Designing a nanobody against a DUF4325 domain-containing protein

The chosen site on this DUF4325 domain-containing protein posed a problem of mixed chemistry. Its largely helical surface set leucines, valines and a phenylalanine among lysines and glutamates, so a binder had to cover nonpolar groups while leaving charged ones either paired or in water. All structures described here, and all gains, losses and neutral effects, were computational estimates rather than measurements.

Target sequence: MKTLIIRDIINSNSANLDEKGELVFQAIKENIEKDQPVTLDFTGIDTLITAFLNLAIGQLYDLRPVNELKQMVKIKRSSVSDSHFEKIALVLSNSKEKRQELSDTQDEVIADGY

Starting nanobody sequence: EVQLVESGGGLVQPGRSLTLSCAASGFTYSSYIMGWYRQAPGKQRELVAAILGSSTLYADSVKGRFTISRDNAKNSIYLQMNSLRPEDTALYYCARMELEGVVVDPWYWGQGTQVTVSS

The predicted pose of the binder on its target:
Amino acid sequence: MKTLIIRDIINSNSANLDEKGELVFQAIKENIEKDQPVTLDFTGIDTLITAFLNLAIGQLYDLRPVNELKQMVKIKRSSVSDSHFEKIALVLSNSKEKRQELSDTQDEVIADGY
Amino acid sequence: EVQLVESGGGLVQPGRSLTLSCAASGFTYSSYIMGWYRQAPGKQRELVAAILGSSTLYADSVKGRFTISRDNAKNSIYLQMNSLRPEDTALYYCARMELEGVVVDPWYWGQGTQVTVSS
């Protein structure tokens, strides 16, 4: 399990720009493509906005089936404030639904809880 | 046991407002991601709004028109729908979701409440 420290990847306390979000996504993608599980560490992040999160973690559902993602990518809960965790959770909720709608099949299934 | 009961749907004219309610029992909703989904005829069910703690998120199609809120004393969430359009016509569902790793799954659903927007 490798730790990805978000502040180190973006070289900033502010997770507030699209290009910073893309840097994080590419770091996750690079490790997942090598079958390396990762934990995301948000220590040192003061500002965290939805636009950044949409790019950084909102695209993860495109990389792997959800059952694999559950094991491959984790969030270090102690590294996020309650308010930041709420934003992360809600972005992940919205992004999963958008991926399901855009799959190469037009499934009417809302969740992949199987 | 977990139960979600939606109410407040109906037939309304375009431009009008409607408030949906979802009463939860069997759990304290404040610890869970709660959401409103909708399913229009011939379409897949889509997330409309979600709430966790004090944070909210909206689908682009409803942002600025819809507001999700909660009442802890009543263990309920609400969807205030303003400036309703014919394309908002759908069966609206309340859902409880869980986060595992980076994956969120809607695990429990209500029976749905119908909203029809037409002249």
């Amino acid at each position: 399990m490798k730790t990805l420290i978000i502040r180190d990847i973006i070289n900033s306390n502010s997770a507030n720009l699209d290009e910073k979000g893309e840097l994080v996504f590419q770091a996750i993608k690079e490790n997942i493509e090598k079958d390396q599980p990762v934990t995301l560490d948000f220590t040192g992040i003061d500002t965290l906005i939805t636009a950044f999160l949409n790019l950084a973690i909102g695209q993860l559902y495109d990389l792997r089936p959800v059952n694999e993602l559950k094991q491959m990518v984790k969030i270090k809960r102690s590294s996020v404030s309650d308010s930041h965790f709420e934003k992360i959770a809600l972005v992940l909720s919205n992004s999963k639904e958008k991926r399901q709608e855009l799959s190469d099949t037009q499934d009417e299934v809302i969740a992949d809880g199987y | 046991e977990v139960q979600l009961v939606e109410s407040g749907g109906g037939l309304v004219q375009p431009g009008r407002s409607l408030t949906l309610s979802c009463a939860a029992s069997g759990f304290t909703y404040s610890s869970y991601i709660m959401g409103w989904y909708r399913q229009a005829p011939g379409k897949q069910r889509e997330l409309v709004a979600a709430i966790l703690g004090s944070s909210t998120l909206y689908a682009d199609s409803v942002k600025g028109r819809f507001t999700i809120s909660r009442d802890n004393a009543k263990n309920s969430i609400y969807l205030q729908m303003n400036s309703l359009r014919p394309e908002d016509t759908a069966l609206y569902y309340c859902a409880r979701m869980e986060l595992e790793g980076v994956v969120v799954d809607p695990w429990y659903w209500g029976q749905g409440t119908q909203v029809t927007v037409s002249s």

Residues are numbered sequentially along each chain, without an antibody numbering scheme. The nanobody met the target mainly through its second and third complementarity-determining loops, CDR2 and CDR3. Each candidate was made from, and compared with, the best design so far, called the incumbent. Every mutation was in the binder.

(1) Leu52Lys and Leu57His replaced two CDR2 leucines. Leu52 had rested on target Glu86 and Leu90, and Leu57 on target Leu90, Val91 and Asn94. Modeling suggested that, upon these mutations, the binder lost affinity for the target. No reliable pose emerged. Poorer nonpolar cover for target Leu90 was a possible cause, although the two effects could not be separated.

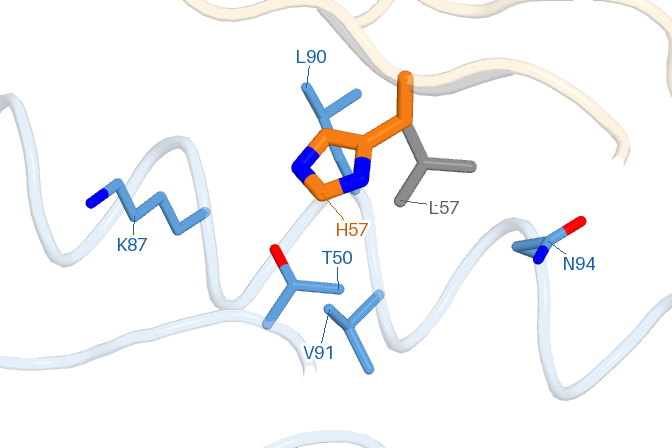
Leu57His, laid onto the incumbent's pose near target Leu90, Val91 and Asn94, with the old side chain gray, the new one orange and target residues blue. The close-ups each come from a single predicted structure, whose polar contacts are dashed; only those that persist from model to model count as bonds in the text.

(2) Leu57Asp put a short acid in place of the leucine beside target Leu90, while Val103Thr added polarity to a CDR3 position touching target Val66, Lys70 and Lys96. In this variant, interaction with the target was predicted to be disfavoured. The complex could not be placed with confidence. Either polar group may have been costly to remove from water.

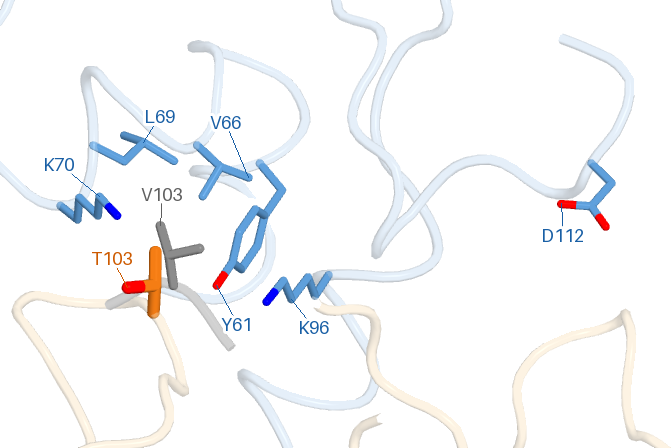
Val103Thr, shown with target Tyr61, Val66, Leu69, Lys70 and Lys96.

(3) Val103Phe enlarged the CDR3 valine lying against target Val66, and Asp105Val removed a carboxylate that had formed salt bridges with target Lys70 and Lys96. The variant was predicted to bind the target worse. Its geometry was uncertain, so crowding by the phenyl ring remained a conjecture, as did any cost of losing the charge.

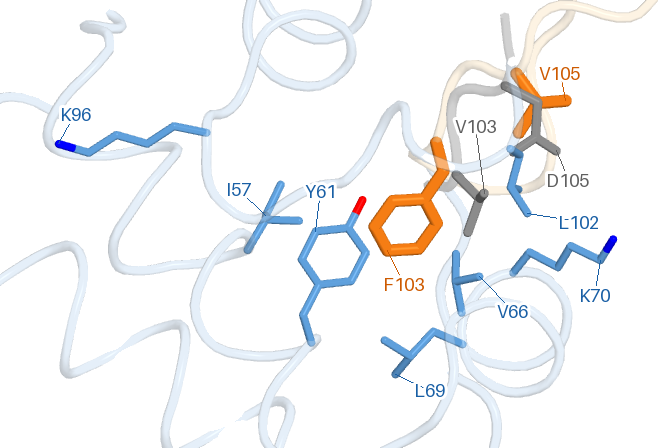
Val103Phe and Asp105Val, shown with target Tyr61, Val66, Lys70 and Lys96.

(4) Leu99Asp, Gly101Leu and Asp105Gly altered CDR3 together. Leu99 had leaned on target Phe85, Gly101 had grazed target Lys70, Val73 and Ile75, and Asp105 had paired with target Lys70 and Lys96. For this variant, the computed interface bound worse. No dependable contacts could be assigned. A charge beside the target's phenyl ring, or a changed loop shape after moving a glycine, might have been responsible.

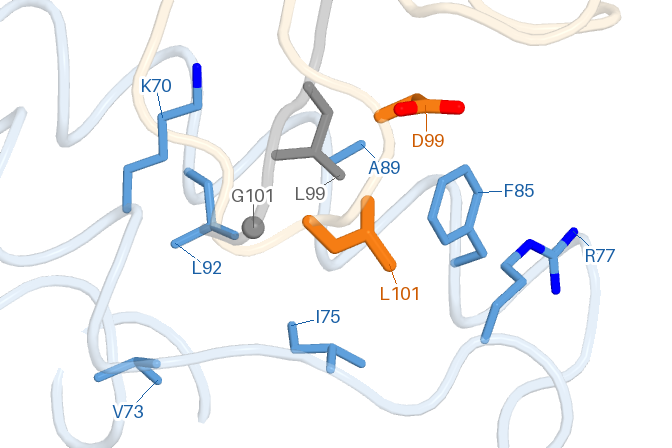
Gly101Leu and Leu99Asp, shown with target Lys70, Val73, Ile75 and Phe85.

(5) Ser55Tyr replaced a CDR2 serine hydrogen-bonded to target Glu86. Val102Ser replaced a CDR3 valine that sat among target Leu60, Leu69, Val73, Ile75 and Leu92 and made a backbone hydrogen bond to target Tyr61. All told, the variant was expected to bind more weakly. It gave no trustworthy pose. Serine would probably fill such a hydrophobic pocket poorly, though the tyrosine may also have contributed.

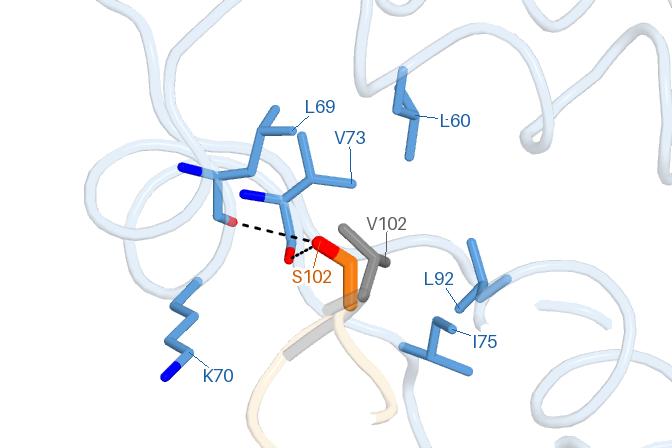
Val102Ser, shown with target Leu60, Leu69, Val73, Ile75 and Leu92.

(6) Val102Pro changed the same pocket residue, and Pro106Asp replaced a CDR3 proline that only brushed target Lys96. Modeling suggested that the binder lost affinity, and left its placement unresolved. Proline restricts the backbone and lacks an amide hydrogen, so adding one and removing another could have reshaped the loop.

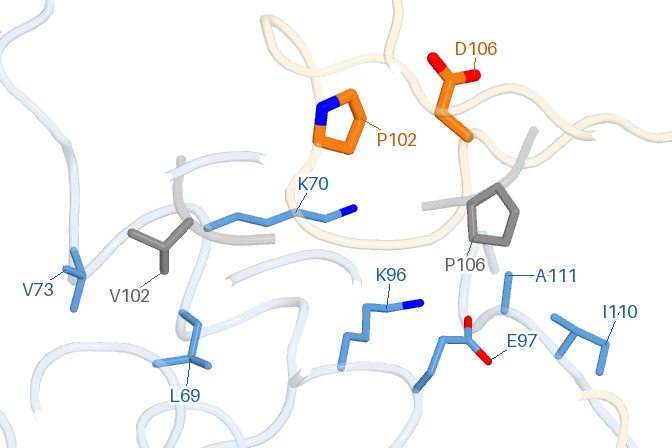
Val102Pro and Pro106Asp, laid onto the incumbent's pose near target Leu69, Val73 and Lys96.

(7) Gly101Ala added a methyl group to CDR3 where glycine had scarcely reached target Lys70, Val73 and Ile75. Interaction with the target was predicted to be essentially unaffected, and the mutation was not kept. Alanine lay against target Lys70 and Lys74. There was apparently room for it, but a small contact with flexible lysines may have been worth little.

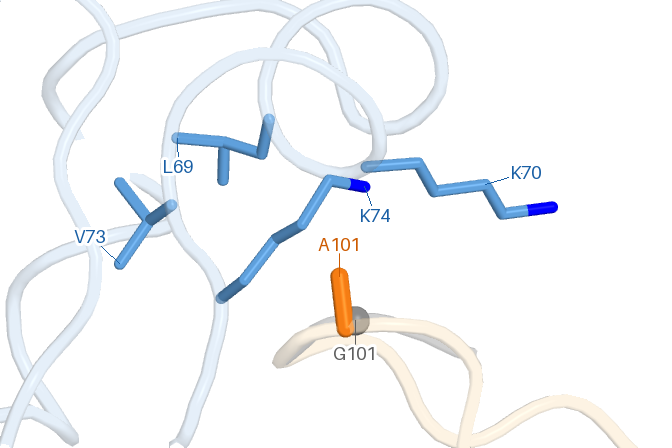
Gly101Ala, shown with target Leu69, Lys70, Val73 and Lys74.

(8) Gly53Glu added an acid at a CDR2 position in faint contact with target Glu86. Glu100Gly removed the CDR3 side chain that lay along target Lys70 and formed a salt bridge with it. The variant was predicted to bind worse, with no well-defined pose. Repulsion from target Glu86 and loss of the ion pair were both plausible causes.

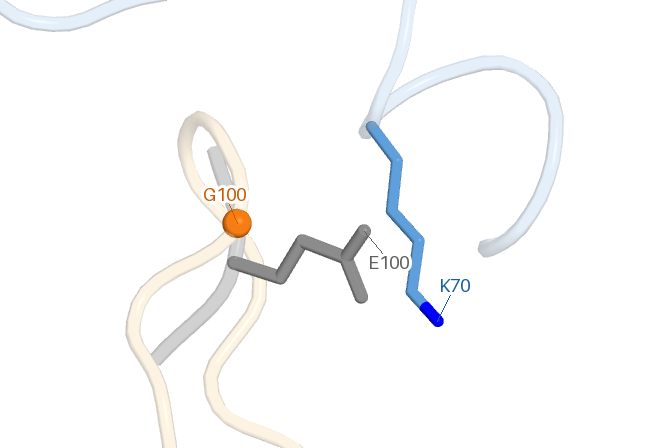
Glu100Gly, shown with target Lys70.

(9) Leu57Trp and Val103Tyr introduced aromatic rings in both loops. The leucine had covered target Leu90, Val91 and Asn94, and the valine had met target Val66, Lys70 and Lys96. For this variant, the modelled interface bound less well. The rings could not be located reliably, but either might have been too bulky for a space that had held an aliphatic group.

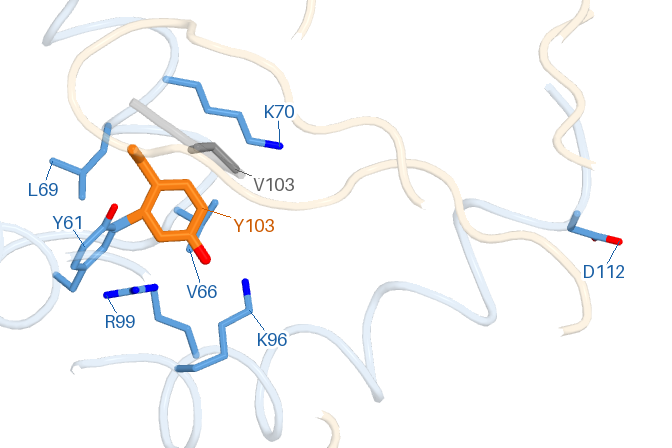
Val103Tyr, shown with target Tyr61, Val66, Leu69, Lys70 and Lys96.

(10) Ser55Tyr again replaced the serine bonded to target Glu86, now alongside Val102Leu, which lengthened the side chain in the target's hydrophobic pocket. All told, the variant was expected to bind more weakly, and no convincing arrangement was found. The pocket may have been selective for shape as well as hydrophobicity. However, this candidate shared Ser55Tyr with candidate 5, and the tyrosine could have explained both losses.

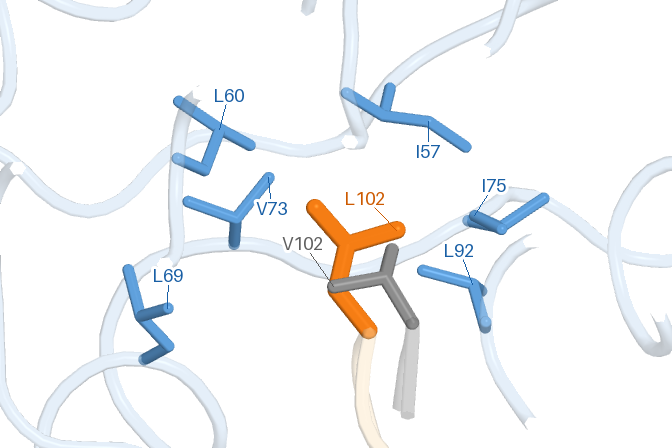
Val102Leu, shown with target Leu60, Leu69, Val73, Ile75 and Leu92.

(11) Gly53Phe placed a large ring in CDR2 where glycine had hardly met target Glu86. Modeling suggested that the binder retained about the same affinity, so the incumbent stayed. The ring rested on target Asp82 and Glu86, but binder Leu57 lost its contact with target Leu90. The gain in one place may have been offset in the other.

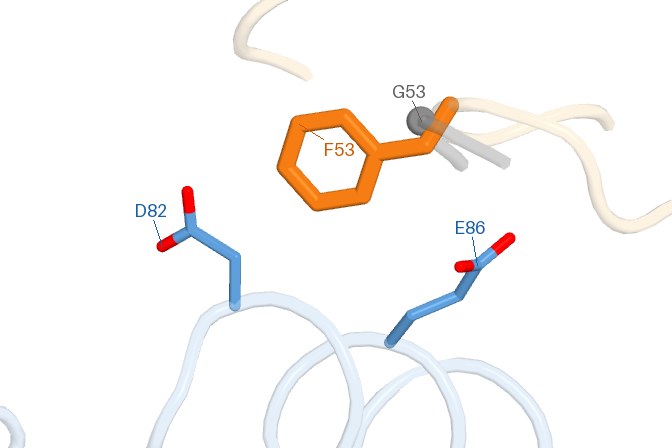
Gly53Phe, shown with target Asp82 and Glu86.

(12) Ser54Gly removed the side chain from a CDR2 residue that made a backbone hydrogen bond to target Glu86. In this variant, interaction with the target was predicted to be favoured, and it became the incumbent. The hydrogen bond persisted, and binder Val103 gained a contact with target Leu69. The local contacts did not explain the improvement; glycine may have let the turn hold its bonding geometry with less strain.

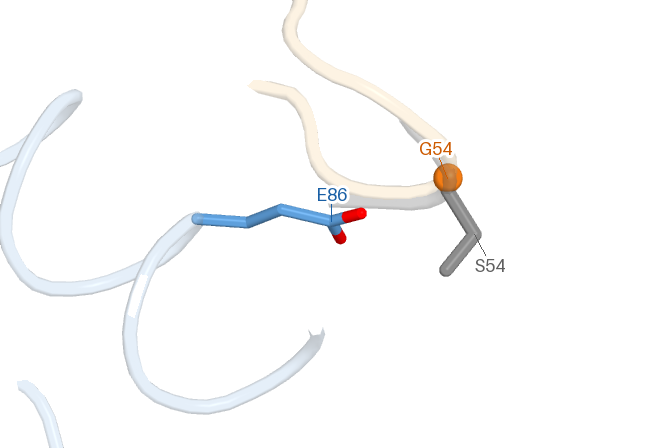
Ser54Gly, shown with target Glu86.

(13) Ser55Thr added a methyl group to the CDR2 serine that touched and hydrogen-bonded to target Glu86. Asp105Tyr replaced the CDR3 aspartate, which in this incumbent formed a salt bridge with target Lys96. The variant was predicted to bind better, and both mutations were carried forward. Thr55 kept the serine's interactions, added a backbone hydrogen bond to target Glu86 and reached target Leu90, while Tyr105 lay against target Lys70. The added contacts may have outweighed the lost salt bridge, but neither mutation was tested alone.

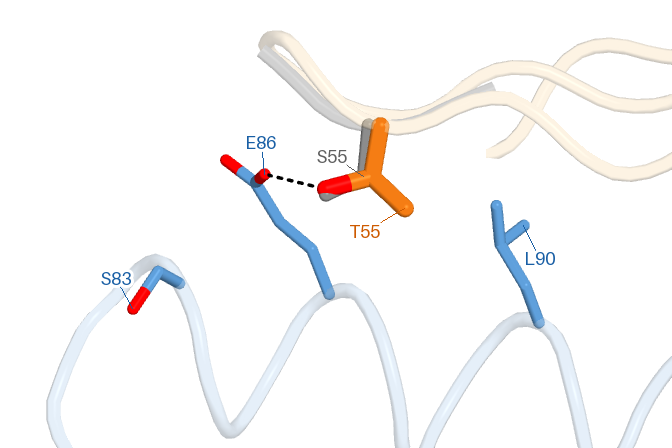
Ser55Thr, shown with target Ser83, Glu86 and Leu90.

(14) Thr55Asn exchanged the threonine spanning target Glu86 and Leu90 for an amide, and Glu100Asp shortened the acid paired with target Lys70. For this variant, the computed interface bound worse. Asn55 still touched and hydrogen-bonded to target Glu86, but lost the backbone bond and the contact with target Leu90. Asp100 formed salt bridges with both target Lys70 and Lys74. This pattern pointed to position 55 as the likelier cause, without clearing the aspartate.

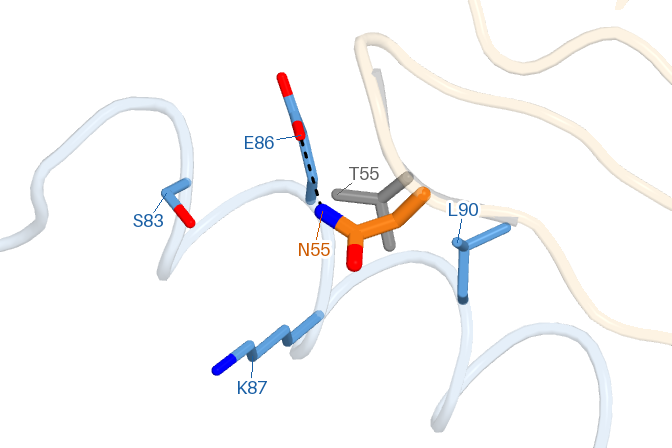
Thr55Asn, shown with target Ser83, Glu86, Lys87 and Leu90.

(15) Leu99Phe and Tyr105Thr changed two CDR3 residues that had rested on target Phe85 and Lys70, respectively. All told, the variant was expected to bind far more weakly. No credible pose was available to explain so large a loss. One possibility was that a rigid phenyl ring could not fit where leucine had met the target.

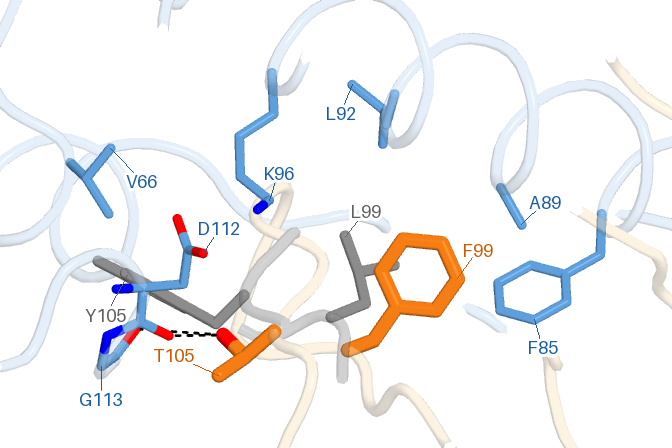
Leu99Phe and Tyr105Thr, shown with target Phe85, Ala89, Leu92 and Lys96.

(16) Leu52Val shortened a CDR2 side chain that, in the incumbent, touched target Phe85, Glu86 and Leu90. Modeling suggested that, upon this mutation, the binder lost affinity. Valine kept the latter two contacts but no longer reached target Phe85. Elsewhere, binder Leu99 gained a contact with target Leu92, and the binder's framework Tyr37 stopped packing against target Glu97. Since leucine and valine are both nonpolar, this single mutation suggested that reach mattered here.

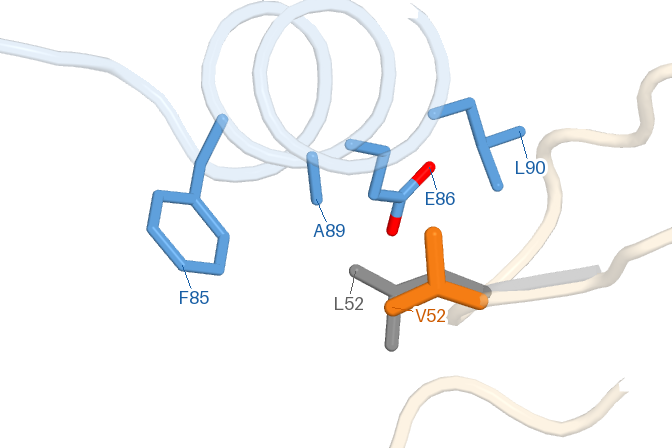
Leu52Val, shown with target Phe85, Glu86, Ala89 and Leu90.

(17) Glu100Asp again shortened the partner of target Lys70. Val104Gln replaced a CDR3 valine that lay on target Leu92 and Ser93 and made a backbone hydrogen bond to target Lys96. Interaction with the target was predicted to be strongly disfavoured, and the binding geometry was uncertain. Glu100Asp had been compatible with a defined pose in candidate 14, so suspicion fell mainly on the longer, polar glutamine.

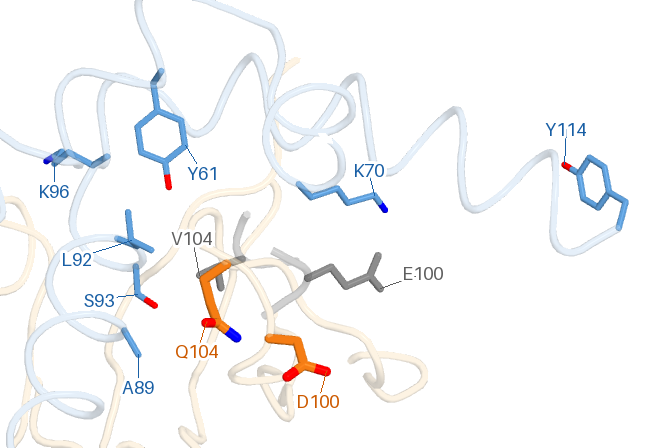
Val104Gln and Glu100Asp, shown with target Lys70, Leu92, Ser93 and Lys96.

(18) Tyr29Val, Leu57Glu and Tyr105Thr changed one residue in each CDR. Tyr29 had made no persistent target contact, Leu57 had touched target Leu90 and Asn94, and Tyr105 had touched target Lys70. The variant was predicted to bind better and became the incumbent. Glu57 still met target Leu90, presumably through its methylene groups, and binder Tyr58 gained a backbone hydrogen bond to target Asn94. Neither Val29 nor Thr105 held a steady contact. The new bond may have helped, but no single mutation could be credited. The presence of Thr105 here also suggested that Leu99Phe had been the main liability in candidate 15.

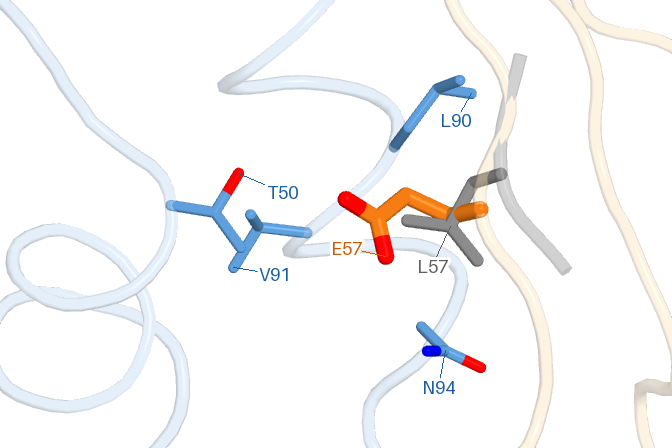
Leu57Glu, shown with target Thr50, Leu90, Val91 and Asn94.

Candidate 18 was the best design overall, differing from the start by Tyr29Val, Ser54Gly, Ser55Thr, Leu57Glu and Asp105Thr. It was predicted to bind far better than the starting nanobody, and its interface was modelled with confidence.

Final nanobody sequence: EVQLVESGGGLVQPGRSLTLSCAASGFTVSSYIMGWYRQAPGKQRELVAAILGGTTEYADSVKGRFTISRDNAKNSIYLQMNSLRPEDTALYYCARMELEGVVVTPWYWGQGTQVTVSS

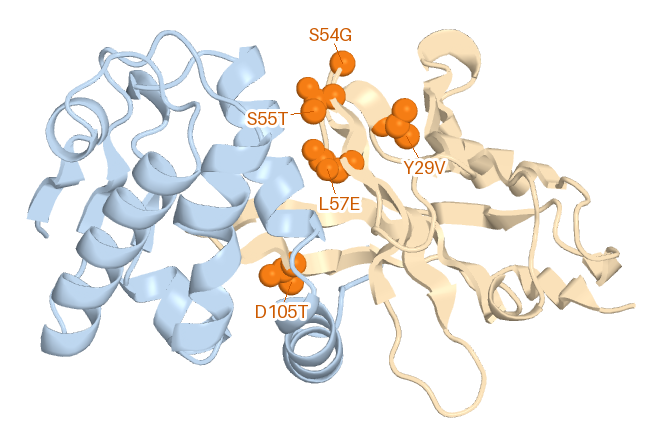
The whole final complex, with the target pale blue, the binder pale orange and the side chains that differ from the start as orange spheres.

The predictions favoured a binder whose CDR3 presented compact aliphatic side chains. Val102 occupied the pocket formed by target Leu60, Leu69, Val73, Ile75 and Leu92, with backbone hydrogen bonds to target Tyr61 and Val73. Beside it, Val103 covered target Tyr61, Val66, Leu69 and Lys70, and Val104 covered target Leu92 and Ser93. Binder Leu99 met target Phe85, and Glu100 supplied a countercharge for target Lys70. Position 105 needed neither a charge nor a lasting contact.

In CDR2, the predictions favoured the reach of leucine at 52, glycine at 54, and threonine at 55, which combined a hydrogen bond to target Glu86 with packing against target Leu90. Position 57 accommodated leucine or glutamate, while binder Tyr58 and framework Leu47 engaged the region around target Asn94.

The clearest change to avoid was shortening binder Leu52, and extra bulk at 53 or 101 brought no predicted benefit. Candidates that put larger or more polar residues at 99 or 102 through 104, or proline at 102, were all disfavoured, although each carried other mutations too. Taken together, the predictions favoured closely fitted nonpolar side chains in CDR3, supported by a CDR2 turn of small residues hydrogen-bonded to target Glu86.